The starting design was an antibody Fv against a PTS EIIA type-2 domain-containing protein from Sneathia, with its third heavy-chain loop resting on a largely hydrophobic patch. All structures and outcomes described here were computed rather than measured.

Target sequence: MDKLSSYLSLDLIKLHLNANTKEEMLKEMALLVKDKVTNFDKFYEALLDRESAGSTAMENGLCIPHTRNSYVKEFCIAVGTKEEGIDCSSIDGKKSTVFFLIISNDKTKLEHLDALVKISRVVNDEIATMVLSSTKSKEGFIELIKKLELR

Starting design: VH: QVQLVQSGAEVKKPGASVKVSCKASGYTFTDYSINWVRQATGQGLEWMGWMDPGRGRTGYAQKFQGRVTMTRNTSISTAYMELSSLRSEDTAVYYCARGPLLLFPWFAFLMDVWGQGTTVTVSS VL: QSVLTQPPSVSAAPGQKVTISCSGSSSNIALFDVYWYQQLPGTAPKLLIYSDDIRASGIPDRFSGSKSGTSATLGITGLQTGDEADYYCGTADSSSNGGLVFGGGTKLTVL

In silico complex, binder last:
Amino acid sequence: MDKLSSYLSLDLIKLHLNANTKEEMLKEMALLVKDKVTNFDKFYEALLDRESAGSTAMENGLCIPHTRNSYVKEFCIAVGTKEEGIDCSSIDGKKSTVFFLIISNDKTKLEHLDALVKISRVVNDEIATMVLSSTKSKEGFIELIKKLELR
Amino acid sequence: QVQLVQSGAEVKKPGASVKVSCKASGYTFTDYSINWVRQATGQGLEWMGWMDPGRGRTGYAQKFQGRVTMTRNTSISTAYMELSSLRSEDTAVYYCARGPLLLFPWFAFLMDVWGQGTTVTVSS
Amino acid sequence: QSVLTQPPSVSAAPGQKVTISCSGSSSNIALFDVYWYQQLPGTAPKLLIYSDDIRASGIPDRFSGSKSGTSATLGITGLQTGDEADYYCGTADSSSNGGLVFGGGTKLTVL
């Protein structure tokens, strides 16, 4: 059984996003995976289209932007944090502080679904997002994920 | 081994309420969502709503807002659906079904295990 | 009021092939995963296909799914009399606050 931490890599984690708006956050996160896509502009348009159909901001400061399309070369997860929070129109009205971008294609649909489920189970309360968003290092972020997986 | 077992058939009068139970076994109850789906005789499937058993959070289909309440008792791994102000058109088979636990309803209605159904008849 | 349109019935002889269509919109099928359920007479629905084209565990490969634009299709080859059932498509719908919507169902008769 794979763990959420097995999907993460240090080079796809960006602590302290520069973004102050949802659209800025989506662009900053998309740029982290630029080398994993074949047509960045079309990929980014698909990501925006998905988000506009319904916010991926969950309660307690978690946001899981995602898209599955033919411009994605391989499945991956990018991570961002913003301790101050970004208004992403979550149903509970709270700002989002921890961001998981999931990208996939038709060959990686199972990994995509598995990632959504694992993130939801592991990052499932306000304490989890608070400790993750306060992380000072990428290695520390992954170690916190590993600890959260065990509870 | 994974299964959902529902309470038995109910006969109700218009204006009453009904509460259907759904007992889960063979898996960790709070790791999966519970959906409720109904089907009137000779009709199609109609999704009623979704519940997160761990948090008790719910999302109801717009048609049932104000009349449906979904709850659970995690100590006995049992979900409940209560429908109030019953009418004859509420006569149906009511199913519970588990799906992936996502913190919102947008993405996975992968309902892989279903209860056997509970017939609710509303007659005057 | 189904936002997903299916033909009310289809039929074919044993060994033949059928397709069952599911027509939706930019608020559902175009954006979200499509699921297919089989309901044998007198039984609960059973998951056949998820994520547009992935067979559920134990489903034979003569069942297939596909999606193009705002439409999805269930394909069944090598029809057997045991395939006689109602078939439902389902997907999330953004105009329904992300709730699940089902098609009206298609009755398959194997003659």

Binder residues are marked HC (heavy chain) or LC (light chain) and numbered sequentially along each chain; unmarked residues belong to the target. CDR-H3 lay against Arg50, Gly54, Met58, His66, Leu116 and Val117. Around it, CDR-H1 reached Arg121 and CDR-H2 met Glu59 and Asn124, while LC aspartates formed salt bridges with Arg68 and Lys109.

## Variant 1

HC Leu103Phe and HC Trp106Tyr changed residues resting on Met58 and Gly54, respectively, and LC Ser96Asn changed one without steady contact. Predicted affinity decreased, so the starting design remained the current lead. No reliable pose emerged to explain why.

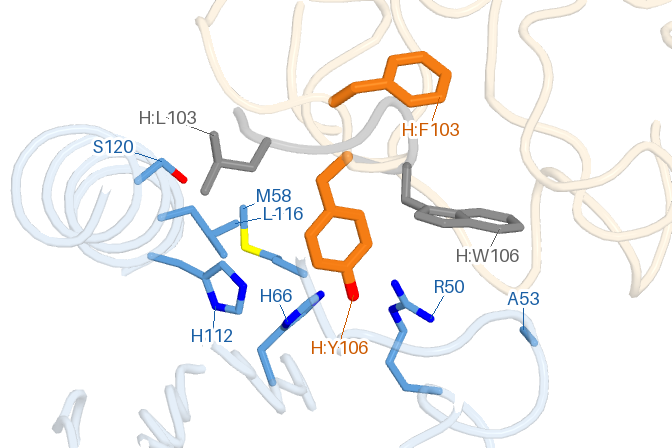
HC Trp106Tyr and HC Leu103Phe are overlaid on the earlier pose near Arg50 and Met58, with old side chains gray, new ones orange and target residues blue. Only one of the repeated predictions is pictured each time, with dashes for its possible hydrogen bonds; only those that persist from model to model count as bonds in the text.

## Variant 2

HC Pro100Phe, HC Phe107Thr and LC Asp53Glu replaced a proline grazing Val117, a ring against Arg50 and His66, and a salt-bridge partner of Lys109. Modelled engagement was severely impaired. The variant could not be placed confidently, though losing the aromatic ring may have contributed.

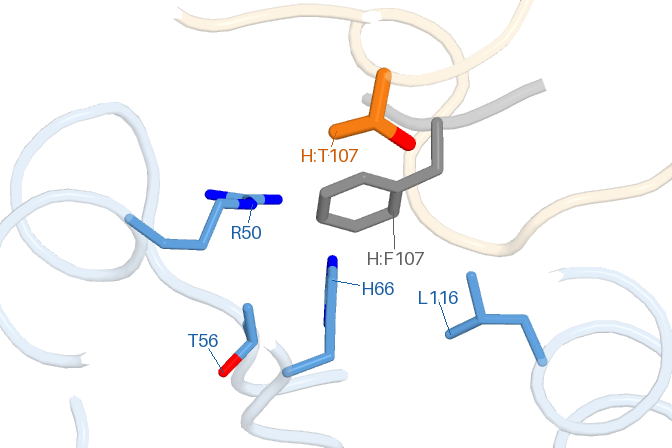
HC Phe107Thr is shown with Arg50 and His66.

## Variant 3

HC Arg55Ser replaced an arginine hydrogen-bonded to the Asn124 backbone, and HC Leu103Ile reshaped a side chain on Met58. In prediction, this looked like a step backward. Without a dependable pose, the cause stayed unclear.

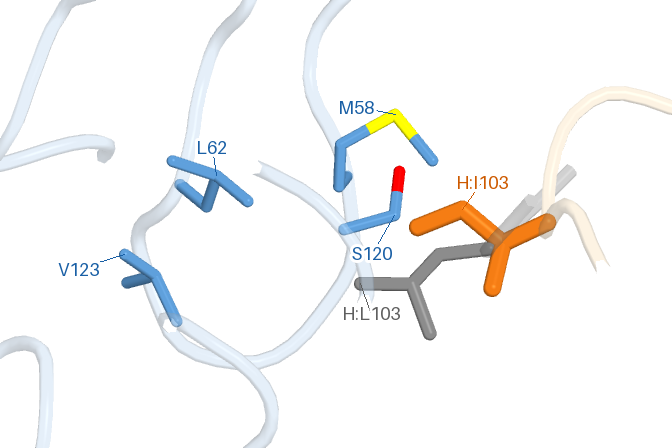
HC Leu103Ile is shown with Met58 and Ser120.

## Variant 4

HC Arg55Ser, at the Asn124 contact, was combined with HC Phe104Ile and HC Phe107Tyr, whose original rings touched Met58 and the Arg50/His66 pair, respectively. The set seemed to hurt predicted binding. Its contacts could not be resolved.

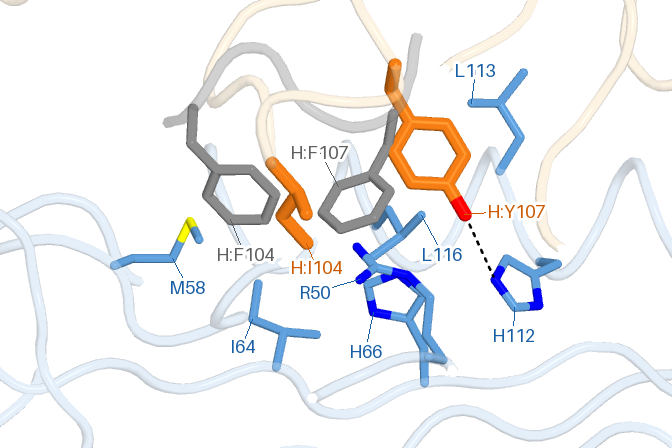
HC Phe104Ile and HC Phe107Tyr appear with Arg50, Met58 and His66.

## Variant 5

HC Arg55Ser and HC Phe107Tyr were tested as a pair, again changing the partners of Asn124, Arg50 and His66. The current lead remained the better predicted binder. The pose was uncertain, but keeping HC Phe104 evidently did not rescue these mutations.

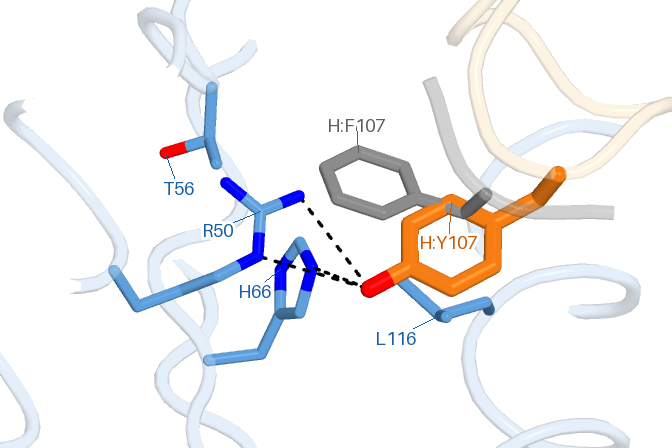
HC Phe107Tyr appears with Arg50, His66 and Leu116.

## Variant 6

HC Leu110Ser altered a marginal contact with Leu113, and LC Ile54Tyr enlarged a residue against the target's Lys109 and Leu110. Predicted affinity fell sharply. No trustworthy pose resulted, so crowding by the tyrosine or weakened support for CDR-H3 remained conjecture.

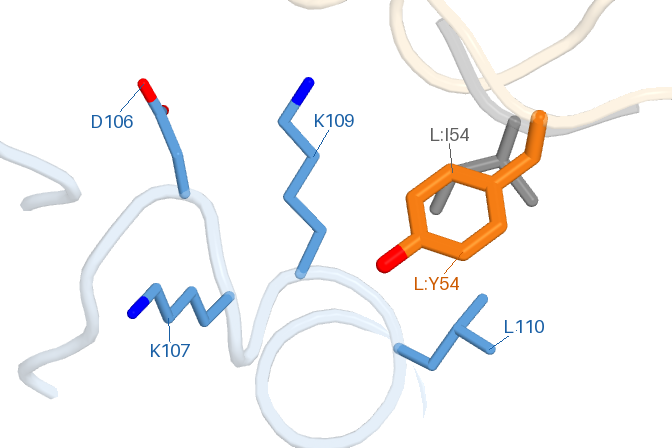
LC Ile54Tyr is shown with target Lys109 and Leu110.

## Variant 7

HC Trp106Glu replaced the ring on Gly54, and HC Phe107Tyr modified the one on Arg50 and His66. Modelled engagement was enhanced, and this variant became the current lead.

HC Glu106 formed a salt bridge with Arg50, while HC Tyr107 settled on Leu113 and Leu116. HC Phe104 gained packing against Ile64, His66 and Leu116. Since the same tyrosine had appeared in two losing variants, context probably mattered: here Arg50 had an acidic partner and the ring had hydrophobic ones.

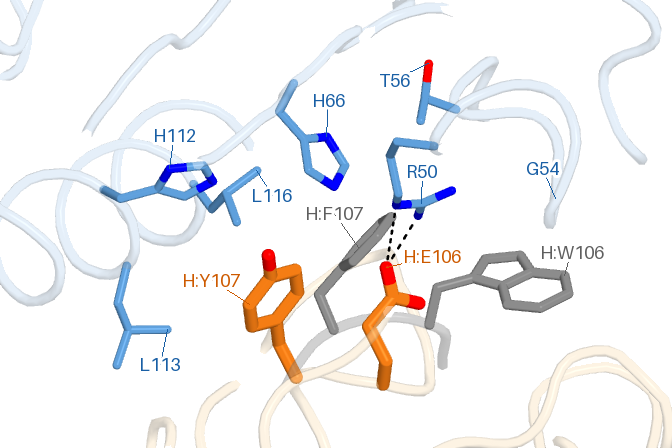
HC Trp106Glu and HC Phe107Tyr appear with Arg50, Leu113 and Leu116.

## Variant 8

HC Phe104Val shrank a residue touching Thr56, Met58, Ile64, His66 and Leu116. It came with HC Gly54Asn, at a position lacking steady contact, and LC Leu31Arg, at one brushing Ala53. The mutant looked like an improvement in predicted binding and was carried forward.

LC Arg31 paired with Asp49 and lay against Ala53, HC Asn54 just reached Asn124, and HC Val104 retained Met58 and His66. The added salt bridge may have outweighed the reduced packing.

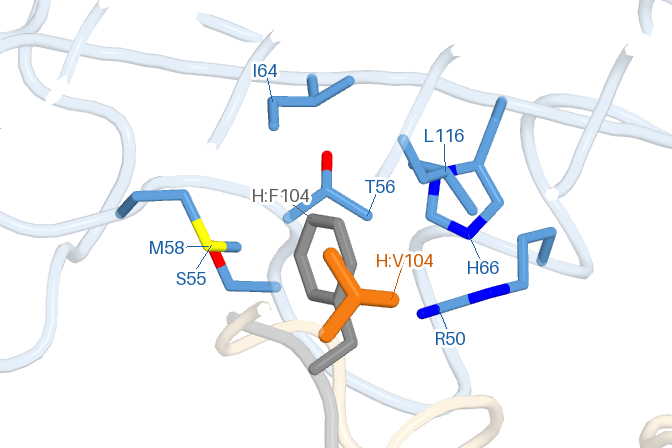
HC Phe104Val is shown with Met58, Ile64 and His66.

## Variant 9

HC Leu101Thr changed a residue skimming Val117 and Ser120, HC Leu102Gln one packed against Leu116 and Val117, and LC Gly98Ile one without stable contact. Together they seemed to help predicted binding, and all were kept.

HC Thr101 rested on Val117, HC Gln102 grazed Ser120, and LC Ile98 brushed Arg50 and Ala53. Arg121 exchanged a backbone hydrogen bond for a salt bridge with HC Asp31 and gained packing from HC Tyr32. The benefit may thus have been indirect, although HC Asp52 also came close to the like-charged Glu59.

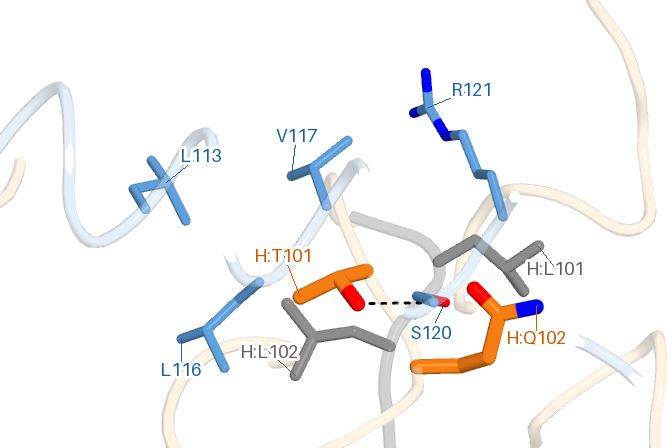
HC Leu101Thr and HC Leu102Gln appear with Leu116, Val117 and Ser120.

## Variant 10

HC Thr101Glu replaced the threonine on Val117, and LC Asp33Thr replaced a salt-bridge partner of Arg68. The current lead was predicted to be the better binder by far.

HC Glu101 paired with Arg121, but HC Asp31 lost that pairing, and LC Thr33 scarcely reached Arg68. The variant apparently swapped one salt bridge and sacrificed another.

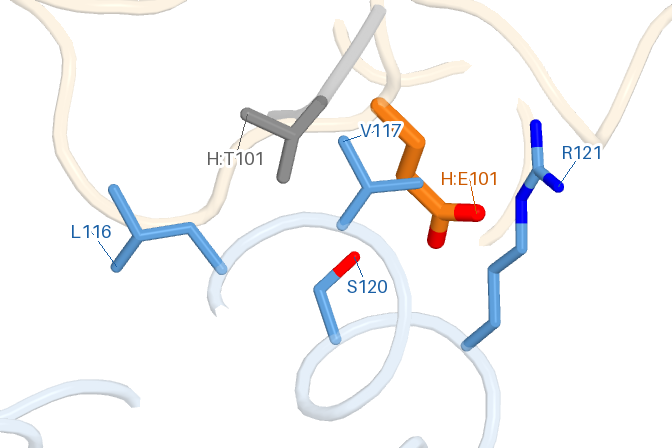
HC Thr101Glu is shown with Val117 and Arg121.

## Variant 11

HC Asn54Gly and HC Pro100Val changed residues that by then made backbone-mediated hydrogen bonds with Asn124 and Arg121; HC Gln102His changed a faint Ser120 contact. Predicted affinity held, and the current lead stayed.

HC Gly54 lost contact, while HC Val100 and HC His102 touched the target only lightly. HC Arg55 bonded to the Asn124 backbone, possibly compensating.

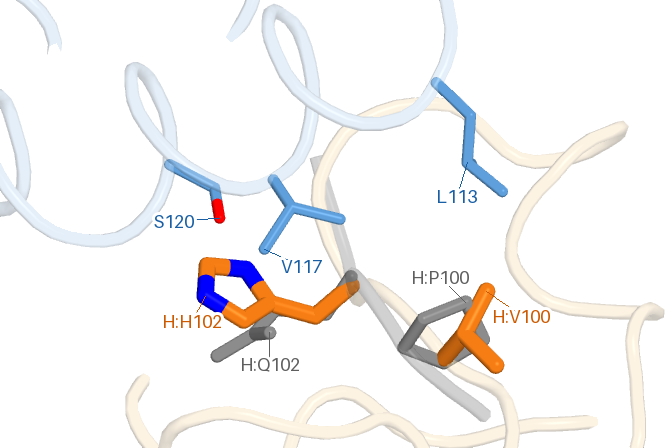
HC Pro100Val and HC Gln102His appear with Leu113, Val117 and Ser120.

## Variant 12

HC Arg55Ser and HC Arg57Tyr replaced arginines paired with Glu59, the latter also touching Ile91. HC Pro100Leu changed the residue with a backbone hydrogen bond to Arg121. Computed engagement was enhanced, making this the current lead.

HC Ser55 hydrogen-bonded to Glu59, and HC Tyr57 covered Glu59, Ile91 and Asp92. HC Leu100 packed against Leu113 and Val117, and LC Tyr50 also reached Leu113. Broader packing plausibly repaid the lost salt bridges, in a setting that earlier HC Arg55Ser variants lacked.

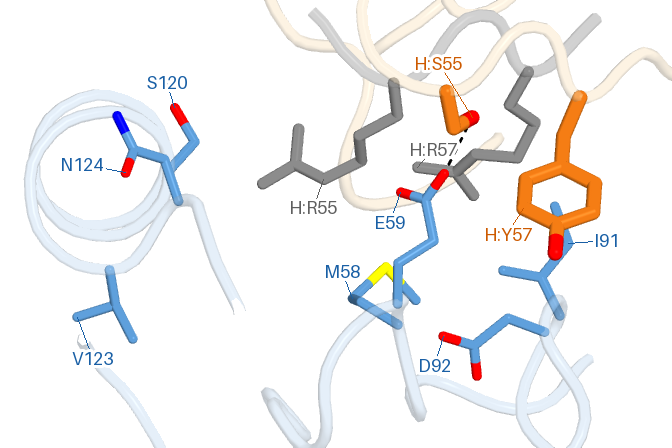
HC Arg55Ser and HC Arg57Tyr appear with Glu59, Ile91 and Asp92.

## Variant 13

HC Asp31Tyr replaced the acid paired with Arg121, HC Asp52His the acid near Glu59, and LC Tyr50Met the ring on target Leu110 and Leu113. Predicted binding looked essentially unchanged, and none was retained.

HC His52 hydrogen-bonded to Glu59, but HC Tyr31 offered Arg121 only packing, and LC Met50 hardly met the leucines. Gains and losses may have cancelled.

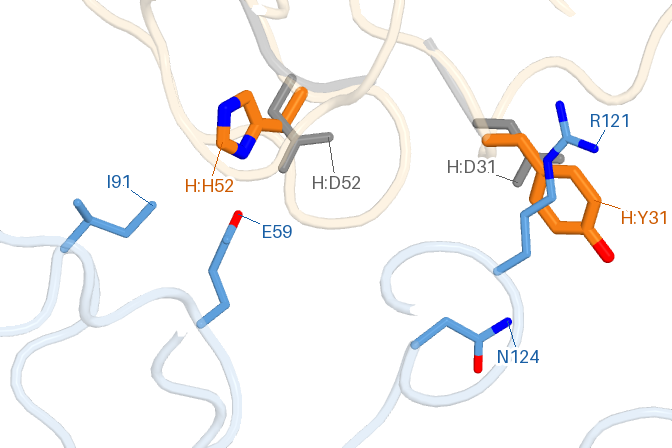
HC Asp31Tyr and HC Asp52His appear with Arg121 and Glu59.

## Variant 14

HC Tyr57Arg replaced the ring on Glu59, Ile91 and Asp92; HC Leu103Gly removed a side chain on Met58, Ile64 and Ser120; and HC Leu110Asn changed one grazing Leu113. The set seemed neutral for predicted binding and was not adopted.

HC Arg57 regained its Glu59 salt bridge and bonded to the Ile91 backbone. This perhaps offset the lost leucine contacts and a broken salt bridge between HC Asp31 and Arg121.

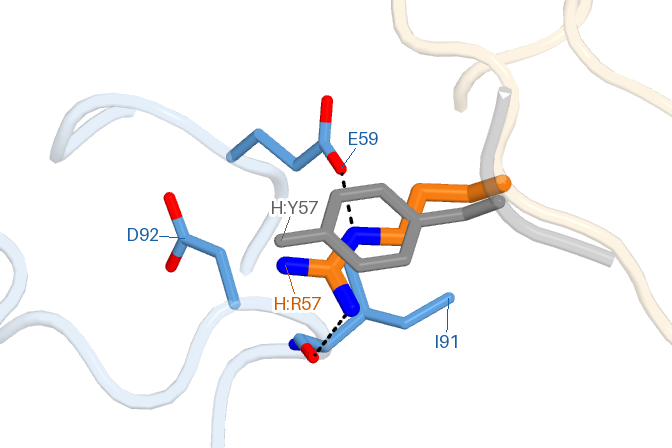
HC Tyr57Arg is shown with Glu59, Ile91 and Asp92.

## Variant 15

HC Leu103Gly again removed the leucine on Met58, Ile64 and Ser120, now with LC Ser51Asp and LC Ser94Asp at positions contacting Lys109 and Ala53. The current lead remained much the better predicted binder.

Both aspartates preserved those contacts, while HC Gly103 only grazed Met58. The contacts did not fully explain the drop. Lost packing may have gone uncompensated this time, or extra charge beside LC Asp52 and LC Asp53 may have been costly.

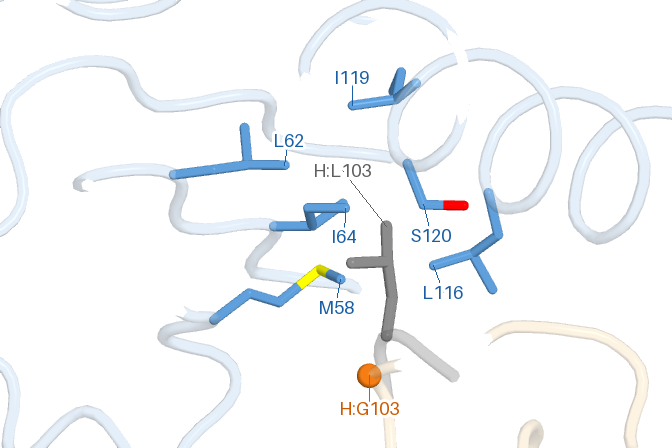
HC Leu103Gly is shown with Met58, Ile64 and Ser120.

## Variant 16

HC Asp52Asn alone replaced the carboxylate near Glu59 with an amide. Predicted affinity increased, and the mutation was kept.

HC Asn52 hydrogen-bonded to Glu59, and HC Gln102 gained hydrogen bonds to the Ser120 side chain and backbone. A similarly sized neutral donor probably turned repulsion into attraction.

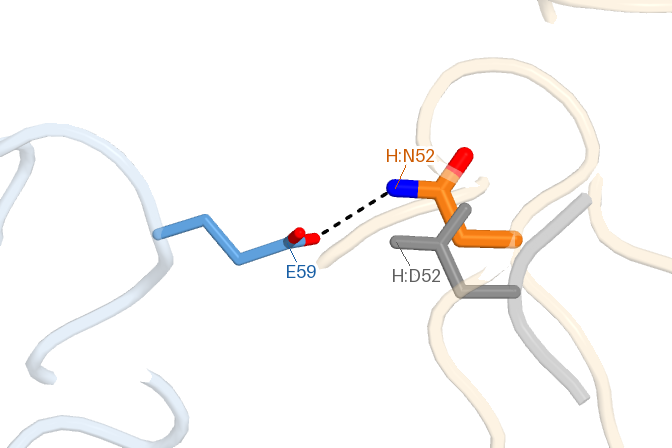
HC Asp52Asn is shown with Glu59.

## Final design and target preferences

Variant 16 was the best design overall and was predicted to bind far better than the start. It accumulated the mutations of variants 7, 8, 9, 12 and 16.

Final design: VH: QVQLVQSGAEVKKPGASVKVSCKASGYTFTDYSINWVRQATGQGLEWMGWMNPNSGYTGYAQKFQGRVTMTRNTSISTAYMELSSLRSEDTAVYYCARGLTQLVPEYAFLMDVWGQGTTVTVSS VL: QSVLTQPPSVSAAPGQKVTISCSGSSSNIARFDVYWYQQLPGTAPKLLIYSDDIRASGIPDRFSGSKSGTSATLGITGLQTGDEADYYCGTADSSSNIGLVFGGGTKLTVL

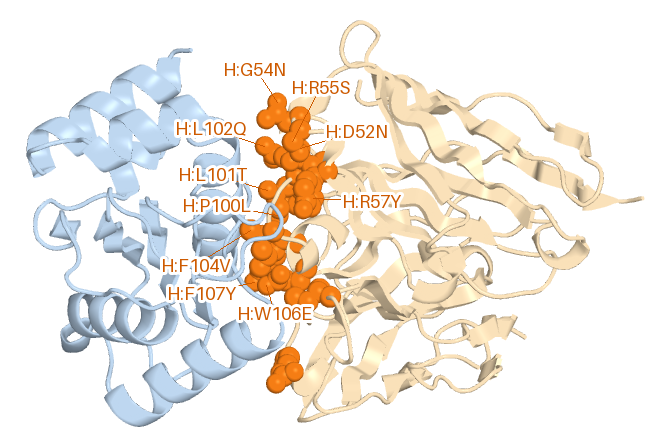
The final complex is shown with the target pale blue, the binder pale orange and side chains differing from the start as orange spheres.

The predictions favored a hydrophobic centre, with HC Leu100, HC Leu103, HC Val104 and HC Tyr107 covering Met58, Leu113, Leu116 and Val117. LC Tyr50 and LC Ile54 extended this packing to target Leu110, while polar HC Thr101 and HC Gln102 hydrogen-bonded to Ser120.

Around that centre, they favored complementary charges: HC Glu106 for Arg50, HC Asp31 for Arg121, LC Arg31 for Asp49, LC Asp33 and LC Asp52 for Arg68, and LC Asp53 for Lys109. Glu59 was served by the neutral donors HC Asn52 and HC Ser55, with HC Tyr57 alongside.

Only HC Asp52Asn was tested alone, so an acid facing Glu59 was the clearest feature to avoid. Less directly, the predictions disfavored combinations that removed the ring at HC 107, gave up the LC Asp33 salt bridge, enlarged LC Ile54, or added LC acids while stripping away HC Leu103.